# Substitutions at a nanobody interface with Imm1

The target is immunity protein Imm1 from Actinomycetes.

Target sequence: MSREPVLRATSESGDVILDPSEDALFMMFEDLEAGDSTYLIVESLTDATGQTYAQSARNDDGTYIVEYRDGRPDRHFGADAQDMRTAHSLIAGWACEIPGWREDVTWRPVSF

Starting nanobody, numbered sequentially: EVQLVESGGGLVQAGGSLRLSCVASGITFDLNAMAWYRQPPGNERDWVATILSRHLKYADSVKGRFTVSRDNAKNTLYLQMNSLEPEDTATYYCWDPIRHIWGQGTLVTVSS

Predicted structure:
């Protein structure tokens, strides 16, 4: 029995991972840490509008931008994670619905 | 339904400047990661720059010379290219990793 994928992770190289595990996401963060990739995005495929996703990139100082969009353009939130492991924990928590990711950092609205 | 259209390419002397535009049609985009790539004649497509929220990253070969910006009111991503060199000759593409779409490209030729 197969199930329709509900998540799609995308990196700078264009590689796509459907339904990434915590370990697969960790490997993507290792690529950011090593400088082999510049971003990662995990998108919810159950939202056909493309408005439900989380993304991260590594800053020059070793901290990470972590953001998620909660279904609507005006519900876009960001945080700075102190290191790769914290950034991975937030993205994996969002993606795999592990309790605590919303409360583990102070999320701030992001607008442009 | 969604299309990205690049413009602003052309022939320019070494040391000159160009500003490329990537206009999204049929949608509003604002905060998802976007990227510029380029494909030199006879070569593979190379990453140039990424904008993710307020985070900007550049390939080493263009750092200090190229600047990415975004105007959400116009659904437009920009690439300002200064101090152009013959090695910058390529077709430039914008990329939307959420929607998995490329623009059609705009040719930049830098003559010595």
């Amino acid at each position: 029995m197969s199930r329709e994928p509900v998540l799609r992770a995308t990196s700078e190289s264009g590689d796509v991972i459907l339904d990434p595990s915590e370990d697969a996401l960790f490997m993507m963060f290792e690529d950011l840490e090593a400088g082999d990739s510049t971003y990662l995005i995990v998108e919810s495929l159950t939202d056909a509008t493309g408005q439900t996703y989380a993304q991260s990139a590594r800053n020059d100082d070793g901290t990470y931008i972590v953001e998620y969009r909660d279904g609507r353009p005006d519900r876009h939130f960001g945080a700075d994670a102190q290191d790769m492991r914290t950034a991975h924990s937030l993205i994996a928590g969002w993606a795999c619905e592990i309790p605590g990711w919303r409360e583990d950092v102070t999320w701030r609205p992001v607008s442009f | 339904e969604v299309q990205l259209v690049e413009s602003g390419g052309g022939l320019v002397q070494a040391g000159g400047s160009l500003r490329l535009s990537c206009v999204a049609s049929g949608i509003t985009f604002d905060l998802n990661a976007m990227a510029w790539y380029r494909q030199p004649p006879g070569n593979e497509r190379d990453w140039v720059a990424t904008i993710l929220s307020r985070h900007l990253k550049y390939a080493d070969s263009v750092k200090g010379r190229f600047t990415v910006s975004r105007d959400n009111a116009k659904n437009t991503l920009y690439l300002q290219m200064n101090s152009l060199e013959p090695e910058d000759t390529a077709t430039y593409y914008c990329w939307d990793p959420i929607r998995h779409i490329w623009g059609q490209g705009t040719l930049v030729t830098v003559s010595s």

All structures and binding outcomes here are in silico predictions, not measurements.

## CDR1 and the target's strands

Round 1 makes p.Asp30Met in CDR1; the starting binder has no reliable pose, so Asp30 has no assignable contacts. When the binder carries this substitution, its predicted affinity rises sharply, and the variant becomes the incumbent. Met30 only grazes target Gln51, which does not explain the gain.

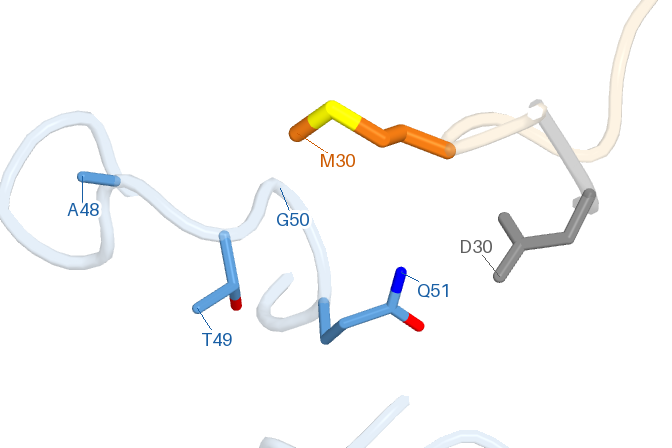
The p.Asp30Met site near target Thr49, Gly50 and Gln51, with the old binder laid onto the new pose (old side chain gray, new orange, target blue). Dashes in these pictures mark polar contacts in a single prediction; the description keeps to bonds found in a majority of the models.

Round 2 combines p.Ala33Ile and p.Thr50Leu, replacing two residues that rest against target Tyr39. Modelled affinity decreases steeply relative to the incumbent. Ile33 reaches target Tyr39 and Ile41, Leu50 makes only glancing contact, and the pose shifts. The added bulk may crowd Tyr39.

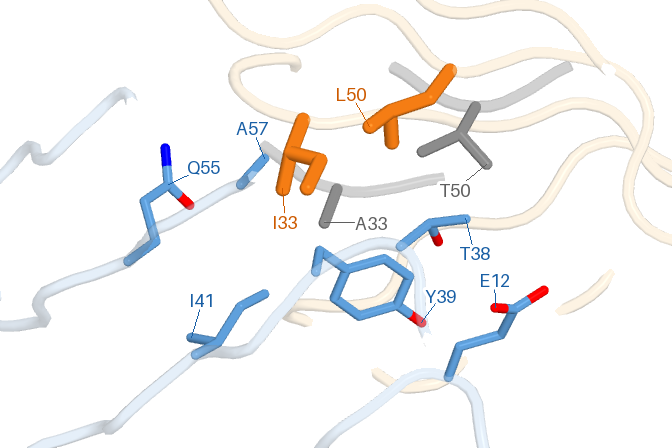
The p.Ala33Ile and p.Thr50Leu sites with target Thr38, Tyr39 and Ile41.

Round 3 introduces p.His100Gln in CDR3, where histidine brushes target Gly14. Predicted binding seems weaker than the incumbent's. Gln100 skims target Thr10 and Val16, while binder Pro97 loses its packing against target Glu12, a possible cause.

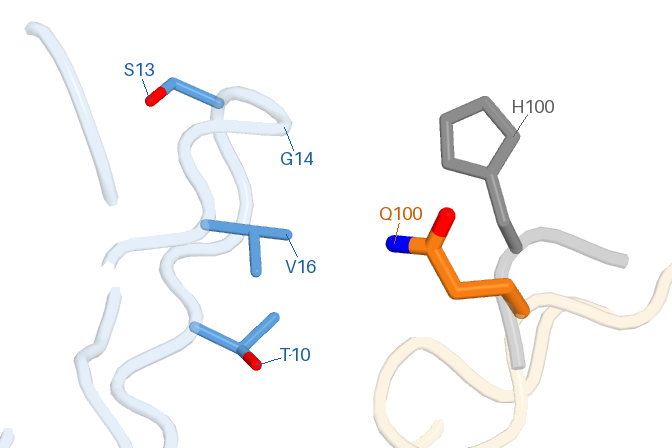
The p.His100Gln site with target Thr10, Gly14 and Val16.

Round 4 pairs p.Asn32Asp with p.Ala33Pro. Asn32 lies against target Tyr53 and Phe112, and Ala33 against target Tyr39. The computed result is a large gain in binding, and both substitutions are carried forward. In a shifted pose, Asp32 forms a salt bridge with target Arg69, Pro33 meets target Ile41 and Tyr53, and binder Leu31 settles against target His76 and Val110. Charge pairing and a stiffer loop may both contribute.

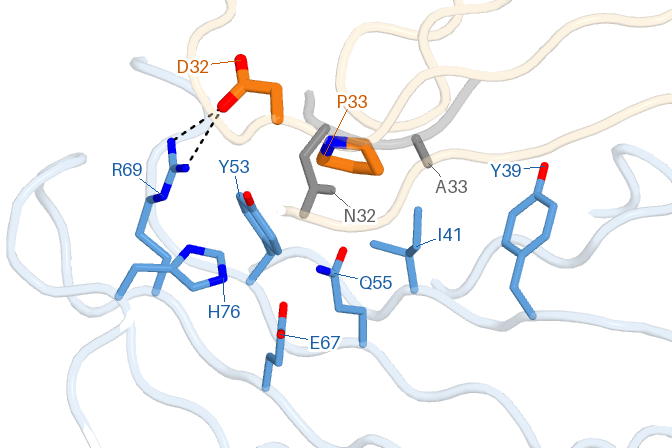
The p.Asn32Asp and p.Ala33Pro sites with target Ile41, Tyr53 and Arg69.

## Around target Arg69 and Tyr53

Round 5 applies p.Asp32Ile and p.Ile98Val. Asp32 pairs with target Arg69, while Ile98 contacts target Gly50 and Tyr53 and hydrogen-bonds through its backbone to target Arg8. With both substitutions, affinity is expected to fall sharply. Ile32 lies against target Tyr53, and Val98 keeps the backbone bond but moves to target Ile41. Losing the salt bridge may help drive the accompanying change of pose.

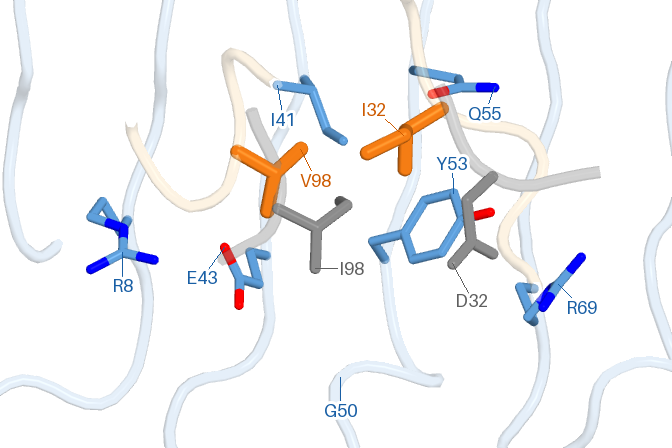
The p.Ile98Val and p.Asp32Ile sites with target Arg8, Ile41, Tyr53 and Arg69.

Round 6 makes p.Asp32Gly alone, removing the side chain paired with target Arg69. Predicted affinity decreases against the incumbent. Gly32 scarcely reaches target Tyr53 and Arg69, and binder Leu31 leaves target His76 and Val110 for Arg69 and Pro73. Aspartate probably helps position the loop as well as supplying charge.

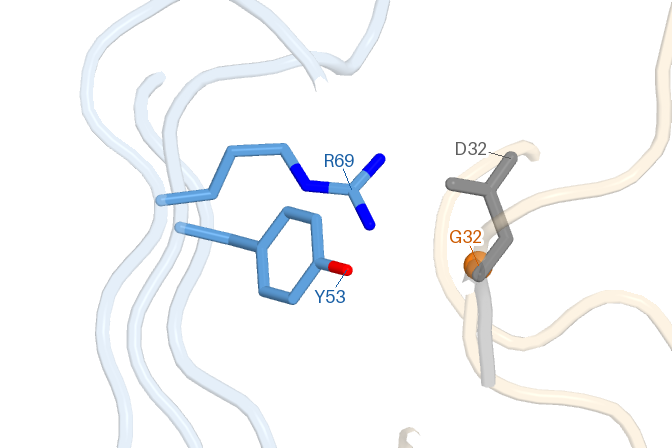
The p.Asp32Gly site with target Tyr53 and Arg69.

Round 7 combines p.Asp32Glu, p.Ser53Ala and p.Trp95Arg. Asp32 bridges to target Arg69, Ser53 hydrogen-bonds to target Glu67 and contacts His76, and Trp95 grazes target Thr10 and Tyr39. Modelled binding seems far weaker than the incumbent's. Glu32 keeps the bridge, but Ala53 lacks the bonding hydroxyl and Arg95 finds no stable partner. Preserving the charge at position 32 is apparently not enough.

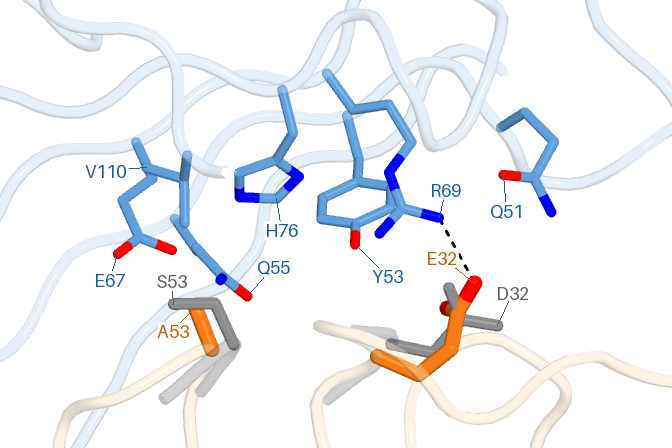
The p.Ser53Ala and p.Asp32Glu sites with target Glu67, Arg69 and His76.

## CDR2 and the neighboring loops

Round 8 introduces p.Ala35Leu, p.Arg54Asn and p.Pro97Trp. Ala35 brushes target Tyr39, Arg54 hydrogen-bonds to the backbone of target Ser111 and Phe112, and Pro97 rests on target Ile41. The predicted result is a large loss of binding. No reliable pose emerges, so crowding by the two larger side chains is only a conjecture.

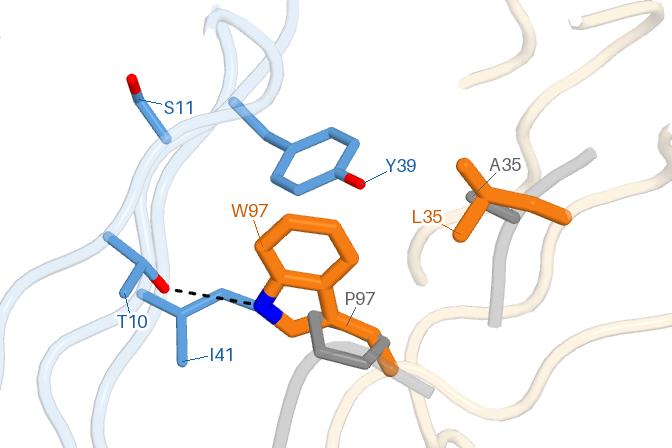
The p.Pro97Trp and p.Ala35Leu sites with target Thr10, Tyr39 and Ile41.

Round 9 makes p.Leu52Ile, where leucine sits against target Gln55. Should the binder carry this substitution, its predicted affinity falls steeply. Ile52 touches target Tyr39, Gln55 and Ile65, but two hydrogen bonds disappear: binder His55 to target Glu67, and binder Lys57 to target Asn59. Branching nearer the backbone may displace the rest of CDR2.

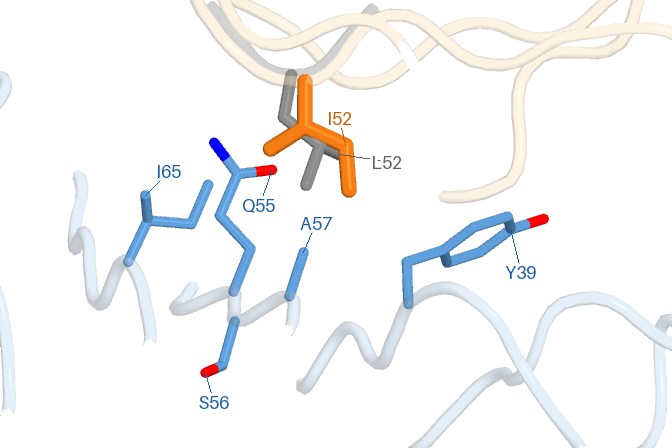
The p.Leu52Ile site with target Tyr39, Gln55 and Ile65.

Round 10 applies p.Asp32Gln, p.Arg54Gln and p.Ile98Tyr, at residues whose target partners include Arg69, Phe112 and Tyr53, respectively. Computed affinity decreases greatly relative to the incumbent. The variant cannot be placed with confidence; two lost charges and a bulkier residue 98 could each contribute.

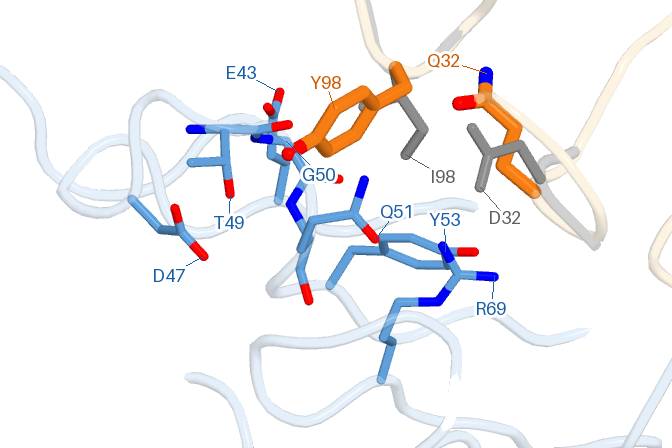
The p.Ile98Tyr and p.Asp32Gln sites, laid onto the incumbent's pose, with target Gly50, Tyr53 and Arg69.

Round 11 pairs p.Leu52Ser with p.Arg54His, changing the contacts with target Gln55 and the target's C-terminal backbone. Predicted binding seems much weaker than the incumbent's. Again the pose is unresolved. Serine offers less packing surface and histidine less reach, which may loosen CDR2.

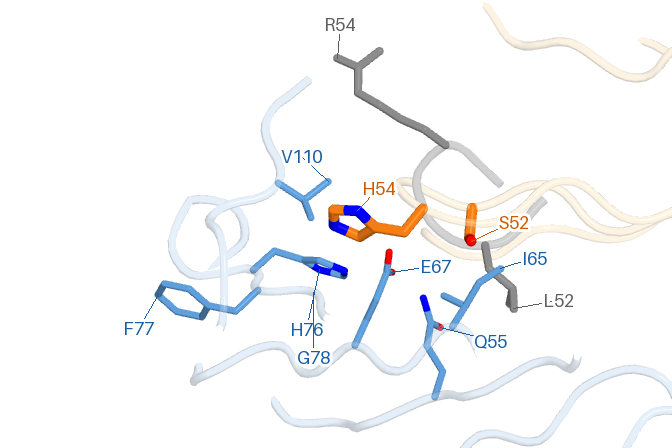
The p.Arg54His and p.Leu52Ser sites, laid onto the incumbent's pose, with target Gln55, His76 and Val110.

Round 12 combines p.Asp32Asn, p.His55Tyr and p.Ile98Leu. Asp32 engages target Arg69, His55 target Ile65 and Glu67, and Ile98 target Arg8, Gly50 and Tyr53. The modelled result is a loss of binding. Asn32 reduces the salt bridge to a hydrogen bond, Tyr55 keeps only the Ile65 contact, and Leu98 trades target Gly50 for Glu43. Weaker polar pairing is a plausible cause.

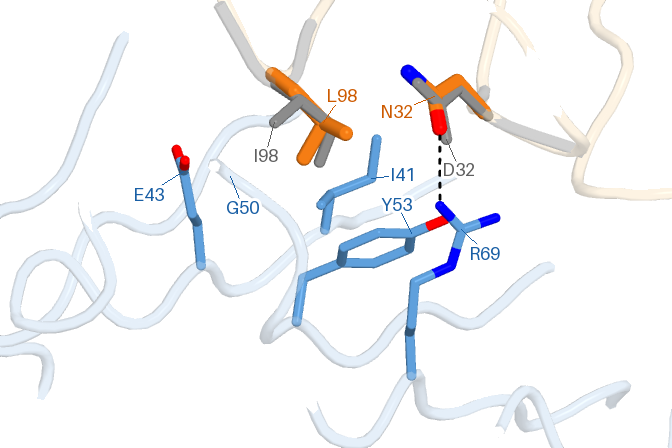
The p.Ile98Leu and p.Asp32Asn sites with target Glu43, Tyr53 and Arg69.

Round 13 introduces p.Leu52Trp and p.Arg54Phe, at residues contacting target Gln55 and target Ser111 and Phe112, respectively. With this pair, affinity is expected to drop sharply. Trp52 spreads across target Tyr39, Gln55 and Ala57, and Phe54 lies against target Val110 and Phe112. The extra packing apparently cannot offset the hydrogen bonds lost at binder positions 54 and 57.

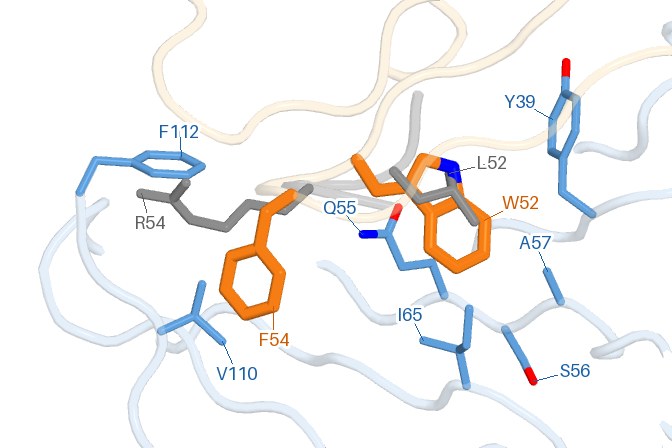
The p.Leu52Trp and p.Arg54Phe sites with target Tyr39, Gln55, Val110 and Phe112.

## Contacts across the three CDRs

Round 14 applies p.Met30Asp, p.Thr50Val and p.His100Gln. Met30 rests on target Phe112, Thr50 rests on target Tyr39, and His100 hydrogen-bonds to target Arg8 and Thr10. Predicted affinity increases, and this variant becomes the incumbent. Asp30 makes only light contact, Val50 stays on Tyr39, and Gln100 keeps the Thr10 bond while lying against Arg8. Binder Leu52 and Lys57 gain packing against target Tyr39 and Thr38, respectively.

Nonpolar valine may suit the tyrosine ring, but no substitution is isolated here. The set reverses round 1 and repeats round 3, suggesting that effects depend on the pose and the surrounding sequence.

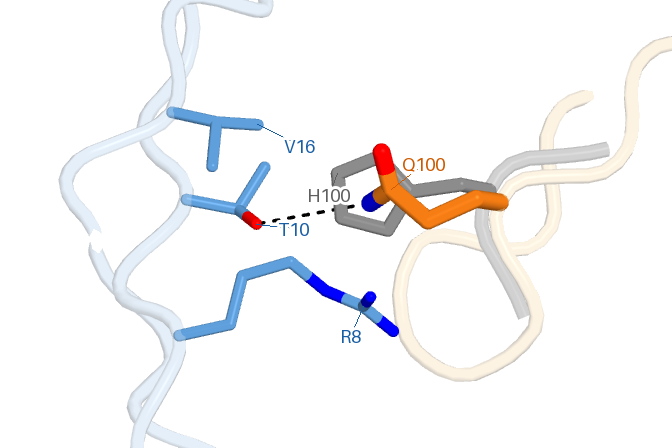
The p.His100Gln site with target Arg8, Thr10 and Val16.

Round 15 makes p.Leu52Pro, where leucine now contacts target Tyr39 and Gln55. Computed binding seems far weaker than the incumbent's. Pro52 meets target Ile65 instead, and the same two CDR2 hydrogen bonds vanish as in round 9. Proline probably distorts the loop.

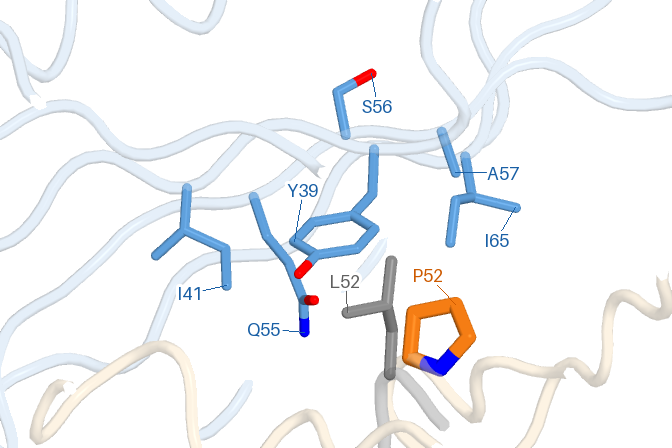
The p.Leu52Pro site with target Tyr39, Gln55 and Ile65.

Round 16 introduces p.Asp32Trp at the partner of target Arg69. The predicted result is a loss relative to the incumbent. Trp32 lies against target Gly50 and Gln51, which seems a poor exchange for the salt bridge.

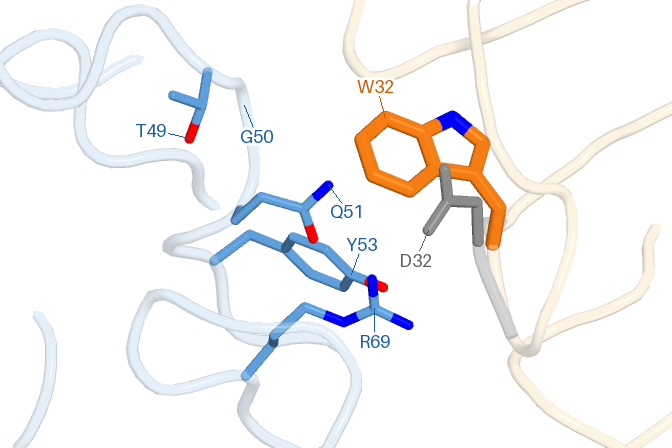
The p.Asp32Trp site with target Gly50, Gln51 and Arg69.

Round 17 combines p.Leu31Phe, p.Leu52Ile and p.Ile98Leu. Leu31 nestles among target His76, Val110, Ser111 and Phe112; Leu52 contacts target Tyr39 and Gln55; Ile98 lies against target Gly50 and Tyr53. When the binder carries all three, its modelled affinity falls. Phe31 retains only Phe112, Ile52 keeps both partners, and Leu98 again swaps target Gly50 for Glu43. A poorer fit at position 31 may contribute, although p.Leu52Ile was also unfavorable alone.

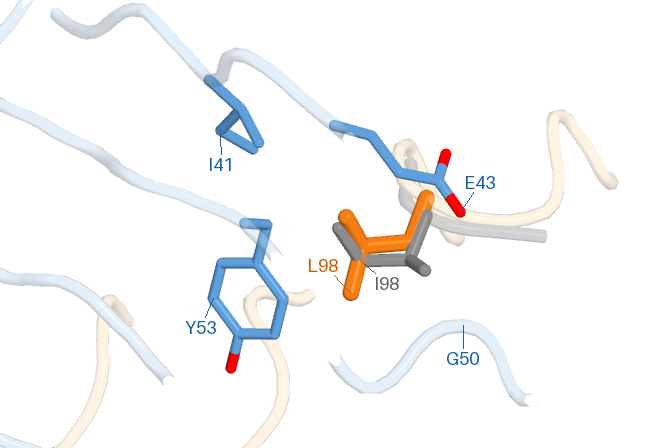
The p.Ile98Leu site with target Glu43, Gly50 and Tyr53.

Round 18 makes p.His55Arg, where histidine contacts target Ile65 and hydrogen-bonds to target Glu67. Predicted affinity is roughly maintained, and the incumbent stays. Arg55 keeps the Ile65 contact and forms a salt bridge with target Asp80. This may balance the loss of the Glu67 bond and of the bond from binder Arg54 to target Ser111.

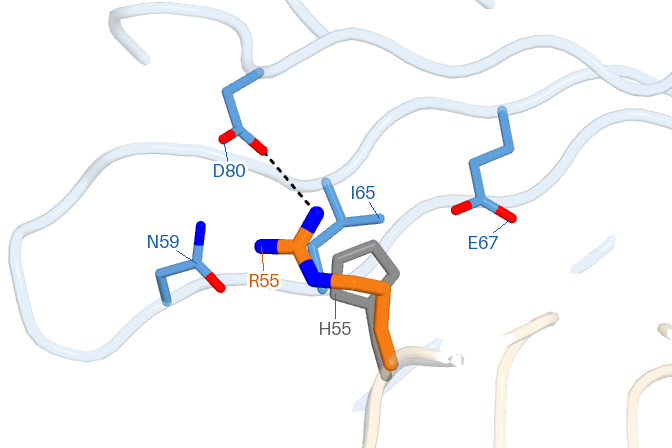
The p.His55Arg site with target Ile65, Glu67 and Asp80.

## The whole interface

The best design comes from round 14 and is predicted to bind far more strongly than the start. It carries p.Asn32Asp, p.Ala33Pro, p.Thr50Val and p.His100Gln, with position 30 back at aspartate.

Final sequence: EVQLVESGGGLVQAGGSLRLSCVASGITFDLDPMAWYRQPPGNERDWVAVILSRHLKYADSVKGRFTVSRDNAKNTLYLQMNSLEPEDTATYYCWDPIRQIWGQGTLVTVSS

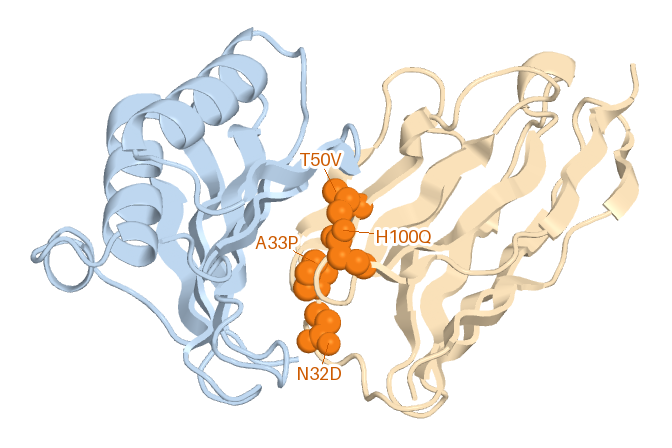
The final complex, with the target pale blue, the binder pale orange and side chains that differ from the start as orange spheres.

In CDR1, the predictions favor aspartate at 32 opposite target Arg69, flanked by leucine at 31 against the target's C-terminus and proline at 33 on target Ile41 and Tyr53. In CDR2, they favor compact valine at 50 and leucine at 52 against target Tyr39. Polar binder residues Ser53, Arg54, His55 and Lys57 supply hydrogen bonds to target Glu67, Ser111 and Asn59, with arginine tolerated at 55.

Binder Pro97 and Ile98 add nonpolar packing and Gln100 bonds to target Thr10, though their separate contributions in this pose are unresolved. Framework Tyr37 and Trp47 contact target Glu12 and Tyr39 but are untested.

The predictions disfavor removing the charge at 32, reshaping Leu52 even to isoleucine, and trading CDR2 hydrogen bonds for extra hydrophobic bulk.